Biochemist: How does a small helical binder grip a surface where basic side chains, which favor water, lie among hydrophobic ones? Our target is ribosomal protein eL33 from Thermoprotei.

The target sequence: MRLEGYIVSFRRGQKRYYPRQVLVELKGVTYKDAHKVIGRKVVWIHPVTGEKFVGRIVKMHGRKGRAIAYFERHLPGQAVGGKVLVS

The starting binder, 92 residues long: DFKFHIEQLIELMKRFLAFSPEEKREFRRIMIDAIRDIKQDILEEGERNPRYAEEARELARMLDRVIRRLERDPERADEIVEEAIRELRRAQ

Structure prediction before any mutation:
């Protein structure tokens, strides 16, 4: 069953940037759904080039449907606000 | 607050155990990095709230042992993760 959401922001560090780690918000998901989403692939497709960026959900963030995803490659800044699909 | 972190660690580790050998090889590095991240979250929360500082350090030491074992002995990753899950459940 497909799950969708969007990229909220890049994860921030105090002394360095974590451009491969992003905060995503997942539709219809709460913290109780962690067993359903942790480890799953998350995909962002560049809306202009069609280039596919793949990551994985590694932990939930707070009690709502937000999570931290680690991407295999550096995402461009324009990914913020972009739609993601979870497989 | 540490209950939530422990639950997420357990779910991450259970997911690793459920993967095929090929997926485990890909996910192992991701899992190690995620364990480090959660350890740092735990330590930061302990610094902000002194009544949790000792528990935070105990958890961090346990997670450091898990990380070192995973890095040193990738062929025993399943065994190491299974033991880590048991330790985390006892810490709840």
């Amino acid at each position: 069953m497909r799950l969708e959401g969007y990229i909220v922001s890049f994860r921030r560090g105090q002394k360095r940037y974590y451009p491969r780690q992003v905060l995503v918000e997942l539709k219809g998901v709460t913290y109780k759904d962690a067993h359903k989403v942790i480890g799953r692939k998350v995909v962002w497709i560049h809306p202009v080039t069609g280039e596919k960026f793949v990551g994985r959900i590694v932990k939930m963030h707070g009690r709502k449907g937000r999570a931290i995803a680690y991407f295999e490659r550096h995402l461009p800044g324009q990914a913020v606000g972009g739609k993601v699909l979870v497989s | 607050d540490f209950k939530f972190h422990i639950e997420q660690l357990i779910e991450l580790m259970k997911r690793f155990l459920a993967f095929s050998p090929e997926e485990k090889r890909e996910f192992r590095r991701i899992m190690i990095d995620a364990i480090r991240d959660i350890k740092q979250d735990i330590l930061e929360e302990g610094e902000r709230n002194p009544r949790y500082a000792e528990e935070a350090r105990e958890l961090a030491r346990m997670l450091d042992r898990v990380i070192r074992r995973l890095e040193r002995d990738p062929e025993r990753a399943d065994e190491i993760v299974e033991e880590a899950i048991r330790e985390l459940r006892r810490a709840q």

Structural biologist: It must cover the nonpolar patches while giving charged groups partners or solvent. All structures here are modelled, and every effect on binding comes from a computed score rather than an experiment.

Biochemist: Take the binder mutations Glu11 to Lys, Phe27 to Gln and Asp41 to Glu.

Structural biologist: Predicted affinity decreases sharply, and no reliable complex emerges. In the parent sequence, helix 1's Glu11 touches target His35. On helix 2, Phe27 covers target Gly39 and Arg56, while Asp41 forms salt bridges with target Arg11 and Lys59. Adding positive charge and removing a ring could both hurt.

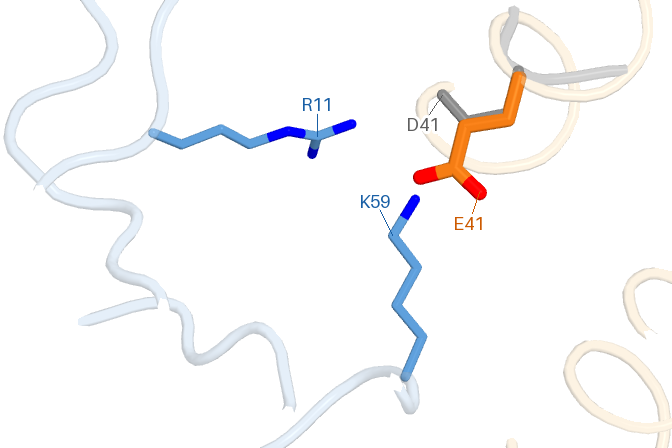
Asp41 to Glu, overlaid on the parent pose near target Arg11 and Lys59, with the old side chain gray, the new orange and target residues blue. In every panel, a dashed line is a polar contact in that particular model; some don't hold up in repeat predictions, and the text doesn't count them.

Biochemist: What about Phe19 to Met with Asp37 to Glu?

Structural biologist: The predicted effect is strongly negative, with placement uncertain. The parent's loop residue Phe19 rests on target Gly39, and Asp37 pairs with target Arg11 and hydrogen-bonds to Tyr70. Glutamate keeps the charge but may overreach.

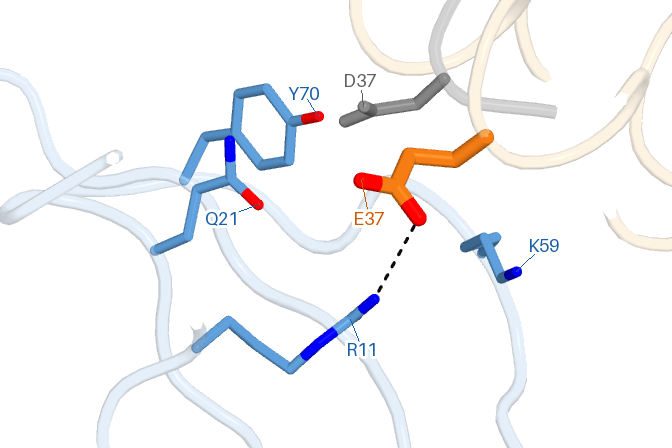
Asp37 to Glu beside target Arg11, Lys59 and Tyr70.

Biochemist: And Phe19 to Leu with Asp37 to Val?

Structural biologist: This variant also ranks far lower and docks unreliably. Valine cannot make aspartate's polar bonds, though losing the Phe19 ring could again contribute.

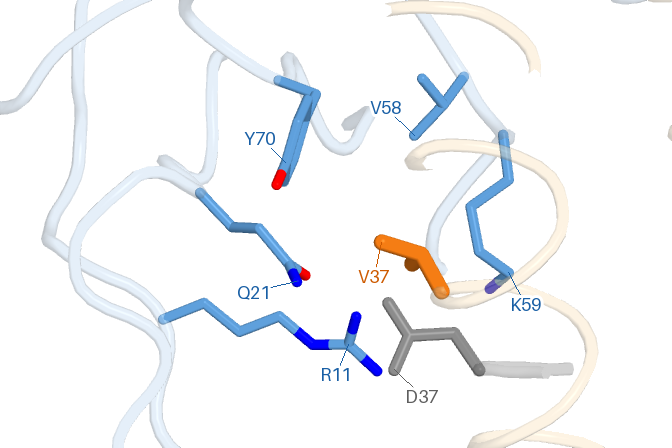
Asp37 to Val near target Arg11 and Tyr70.

Biochemist: Arg15 to Glu and Glu47 to Arg?

Structural biologist: They are predicted to boost binding and enter the parent sequence. The contacts don't explain why: position 15 still touches target Gly39 but loses its hydrogen bonds to the backbone of His35 and Ile38, and position 47 has no lasting target contact.

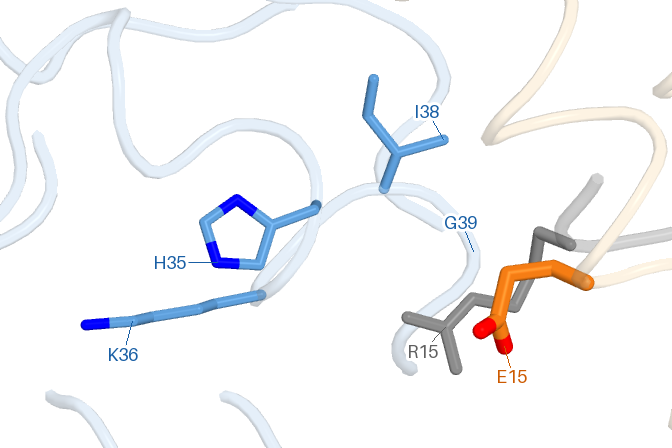
Arg15 to Glu beside target His35, Ile38 and Gly39.

Biochemist: Glu11 to Ala, Glu23 to Leu and Phe27 to Met?

Structural biologist: Predicted affinity decreases steeply, leaving no trustworthy arrangement. The parent's Glu11 lies against target His35 and Ile38, while Phe27 meets target Arg56 and Glu23 grazes it. Alanine may cover too little, and Arg56 loses a nearby ring and acid.

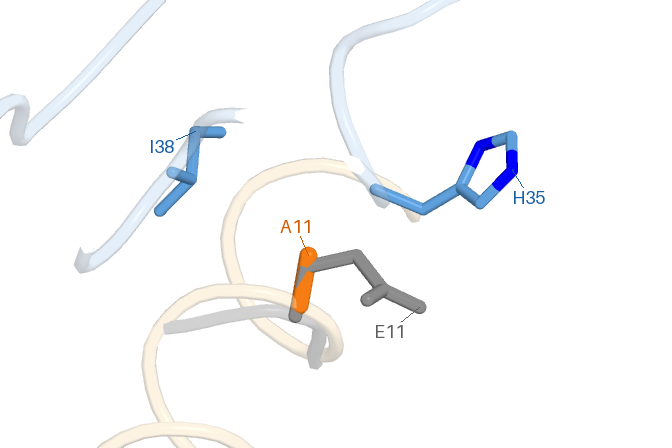
Glu11 to Ala near target His35 and Ile38.

Biochemist: Suppose Asp33 and Ala34 both go to Met.

Structural biologist: That is far inferior by the score, with no dependable docking. These helix 2 positions sit against target Tyr70 and Val58, respectively, where long side chains may not fit.

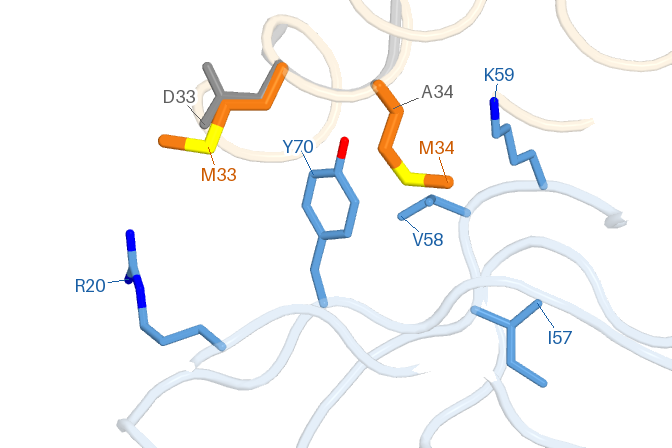
Asp33 and Ala34 to Met, overlaid on the parent pose near target Val58 and Tyr70.

Biochemist: Gln8 to Arg with Leu12 to Ile?

Structural biologist: The pair is predicted to diminish binding greatly, and the pose is unresolved. Helix 1's Gln8 normally hydrogen-bonds to the target's Met60 backbone beside Lys59, which might repel arginine. Isoleucine's branching could also disturb the fit Leu12 has with target Ile38.

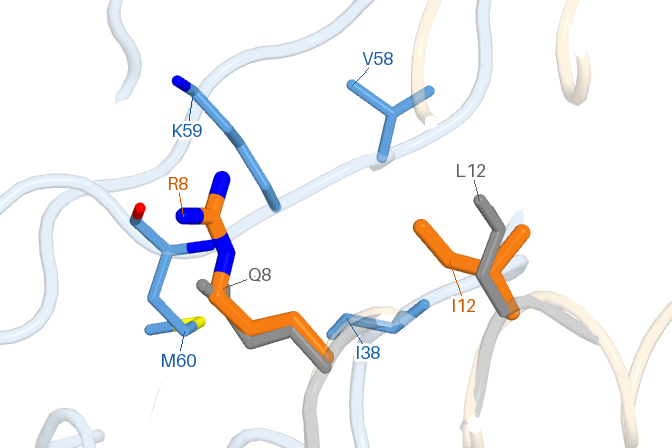
Gln8 to Arg and Leu12 to Ile, overlaid on the parent pose near target Ile38, Lys59 and Met60.

Biochemist: Glu15 back to Arg, plus Ile30 to Met?

Structural biologist: Predicted affinity increases, so both are kept. Arg15 regains its hydrogen bond to the target's Ile38 backbone. Flexible Met30, on helix 2, reaches target Val58 as well as the Tyr70 that isoleucine touches. Either could help.

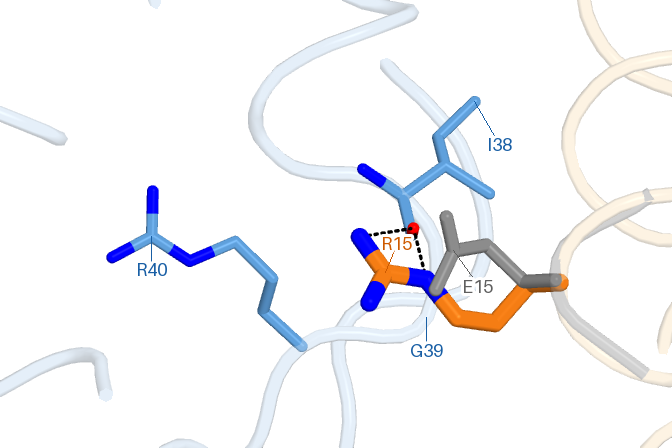
Glu15 to Arg beside target Ile38, Gly39 and Arg40.

Biochemist: Gln8 to His, Phe19 to Leu and Asp41 to Glu?

Structural biologist: The variant ranks much lower, although each new residue keeps its predecessor's partners. Binder Met30 trades target Val58 for Glu72, and Asp37 loses its packing against target Lys59, but these shifts hardly explain so large a drop.

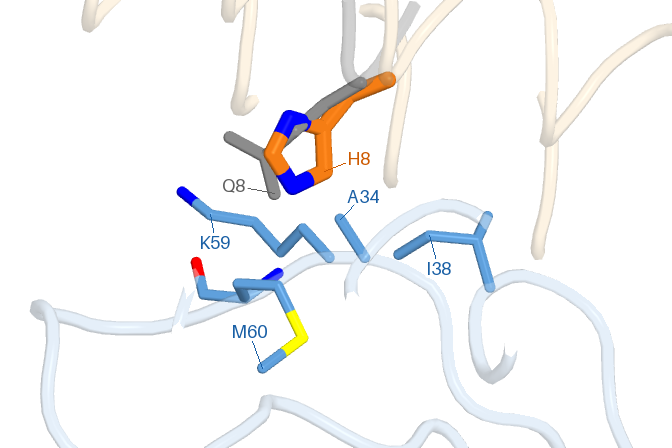
Gln8 to His near target Ile38, Lys59 and Met60.

Biochemist: Glu11 to Arg with Leu12 to Phe?

Structural biologist: The predicted effect is heavily negative. Arg11 of the binder keeps glutamate's neighbors, and Phe12 spreads from target Ile38 onto Gly39 and Val58. However, Arg15 loses its bond to target Ile38, and Met30 leaves target Val58. The ring may crowd them, or the added positive charge may be unwelcome.

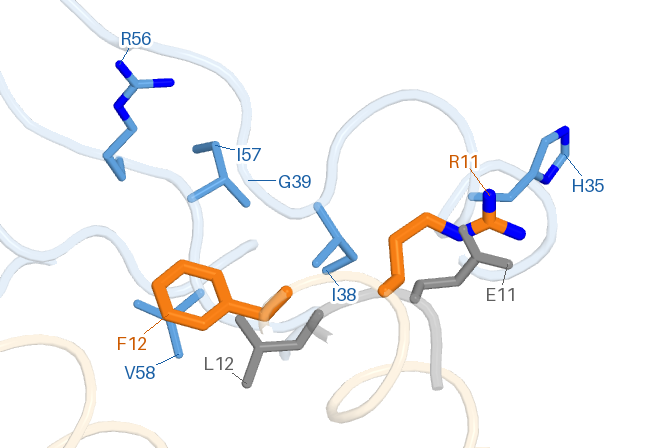
Glu11 to Arg and Leu12 to Phe near target His35, Ile38 and Val58.

Biochemist: Gln8 to Asn, Arg29 to Pro and Asp33 to Ala?

Structural biologist: This is superior by the score and becomes the parent sequence. Asn8 releases target Ile38 but keeps the Met60 backbone bond. Ala33 shifts from target Tyr70 to Tyr18, and position 29 stays off the interface. Binder Phe4 gains target His61 and Gly62, and Arg15 bonds to the target's His35 backbone, perhaps because the shorter amide lets helix 1 settle.

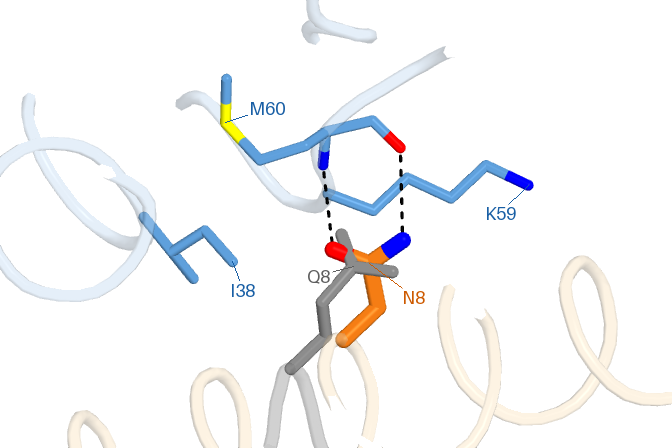
Gln8 to Asn beside target Ile38, Lys59 and Met60.

Biochemist: Asn8 to Gln, Glu11 to Ile and Ala33 to Glu?

Structural biologist: Predicted affinity is essentially unchanged, so the parent stays. Gln8 recovers target Ile38, Ile11 adds target Ala34 and Ile38, and Glu33 hydrogen-bonds to target Gln21. Phe4 leaves target His61 and Gly62, however, so gains and losses may cancel.

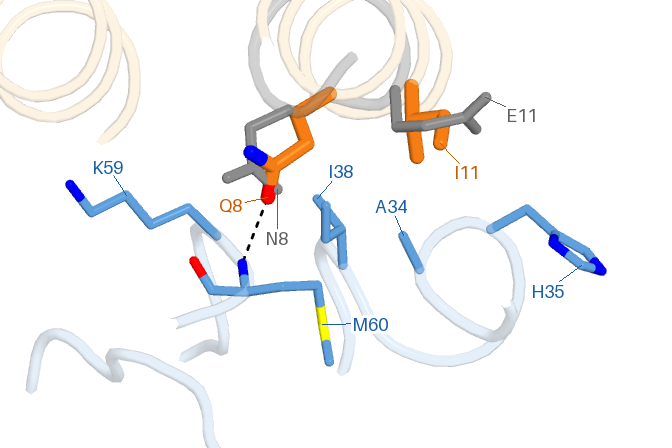
Asn8 to Gln and Glu11 to Ile near target Ala34, His35, Ile38 and Met60.

Biochemist: Glu11 to Asp, Phe27 to Leu and Ile38 to Arg?

Structural biologist: These are predicted to diminish binding severely, with no credible placement. The binder's Ile38, on helix 2, lies against target Lys59, so arginine could bring like charges together. The other mutations shrink side chains that touch target His35 and Arg56.

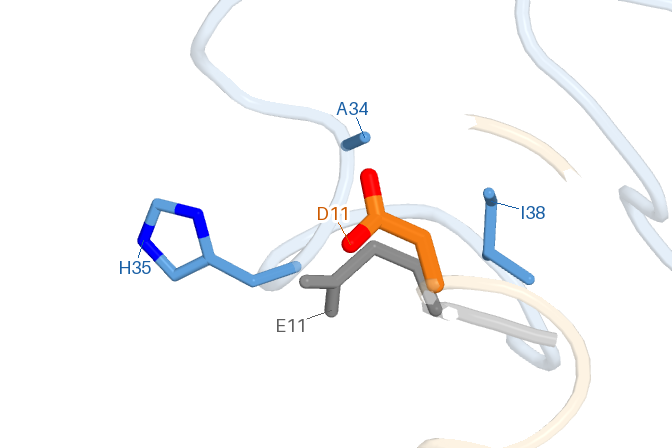
Glu11 to Asp, overlaid on the parent pose near target His35 and Ile38.

Biochemist: Arg15 to Gln, Pro29 to Leu and Asp37 to Ile?

Structural biologist: It ranks lower. Gln15 keeps the backbone bond to target His35 but not Ile38, and Leu29 makes no lasting contact. Ile37 touches target Gln21 and Tyr70 but forfeits the Tyr70 hydrogen bond and the salt bridges to Arg11 and Lys59, plausibly the main cost.

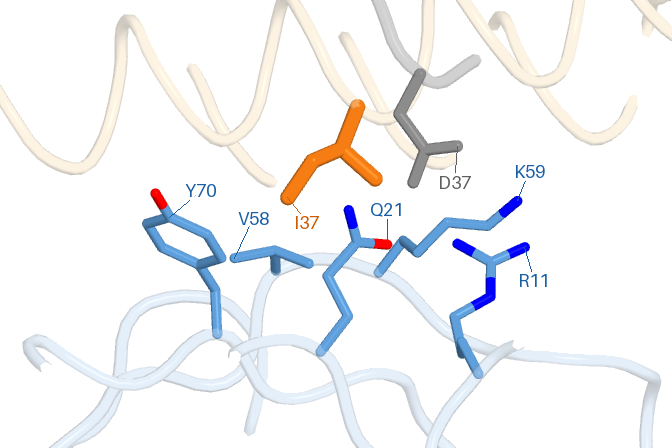
Asp37 to Ile near target Arg11, Gln21, Lys59 and Tyr70.

Biochemist: Asn8 to Arg with Glu11 to Asp?

Structural biologist: Predicted affinity decreases drastically, and the binder's position is uncertain. Arginine again replaces an amide beside target Lys59 and Met60, while aspartate may fall short of target His35.

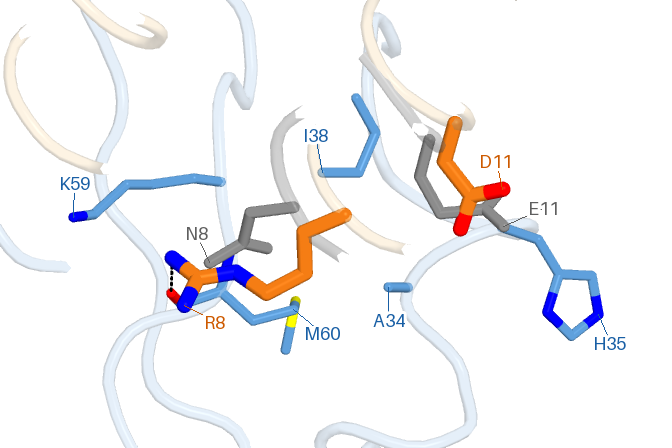
Asn8 to Arg and Glu11 to Asp near target His35, Lys59 and Met60.

Biochemist: Glu7 to Asn, Asn49 to His and Asp64 to Asn?

Structural biologist: The predicted effect is positive, and all are retained. Asn7, previously without a steady partner, just brushes target Ala34. Loop position 49 and helix 3 position 64 remain off the interface, so contacts offer little explanation.

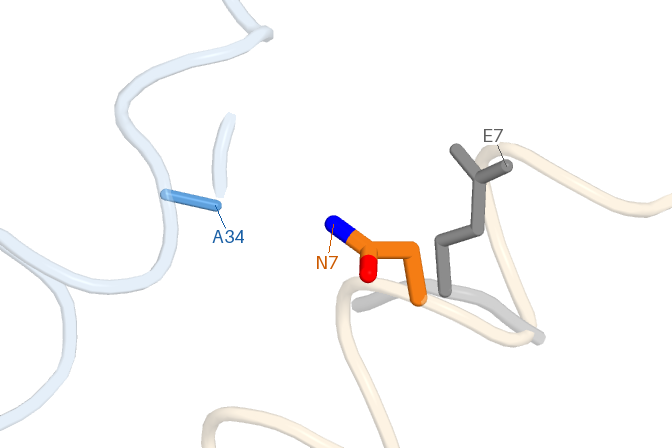
Glu7 to Asn beside target Ala34.

Biochemist: Which design is best overall?

Structural biologist: That last variant, which ranks far above the start and has a confidently predicted interface.

Its sequence: DFKFHINNLIELMKRFLAFSPEEKREFRPMMIAAIRDIKQDILEEGRRHPRYAEEARELARMLNRVIRRLERDPERADEIVEEAIRELRRAQ

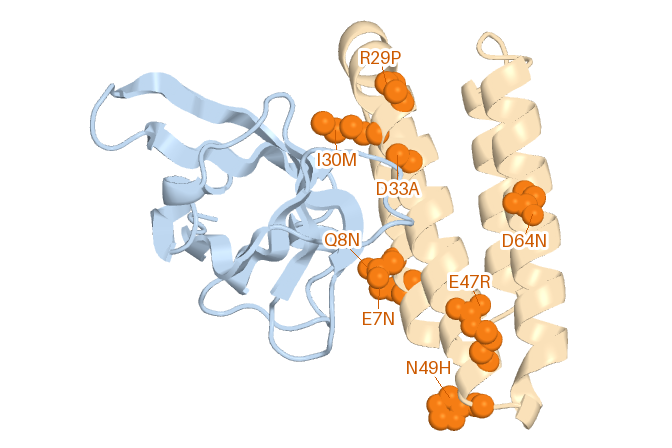
The final complex, with the target pale blue, the binder pale orange and side chains differing from the start as orange spheres.

Biochemist: So what does this target want?

Structural biologist: On helix 1, the predictions favor aromatic Phe4 against target Tyr31 and Met60 to Gly62, a small amide at 8 for the Met60 backbone, and Leu12 against Ile38 and Val58. Arg15 bonds to the target's His35 and Ile38 backbone, though glutamate is tolerated. Position 11 accepts glutamate or isoleucine.

Further along, they favor Phe19 and Phe27 at target Arg56, flexible Met30 and small Ala33 and Ala34 around target Tyr70, and hydrophobic Ile38 against target Lys59. Short acids suit 37 and 41, both pairing with target Lys59 and Asp37 also with Arg11.

They disfavor positive charge at binder positions 8, 11 and 38, shortening 11, extra bulk at 12 or 34, and replacing those phenylalanines or aspartates. Since every variant combines mutations, each individual preference remains an inference.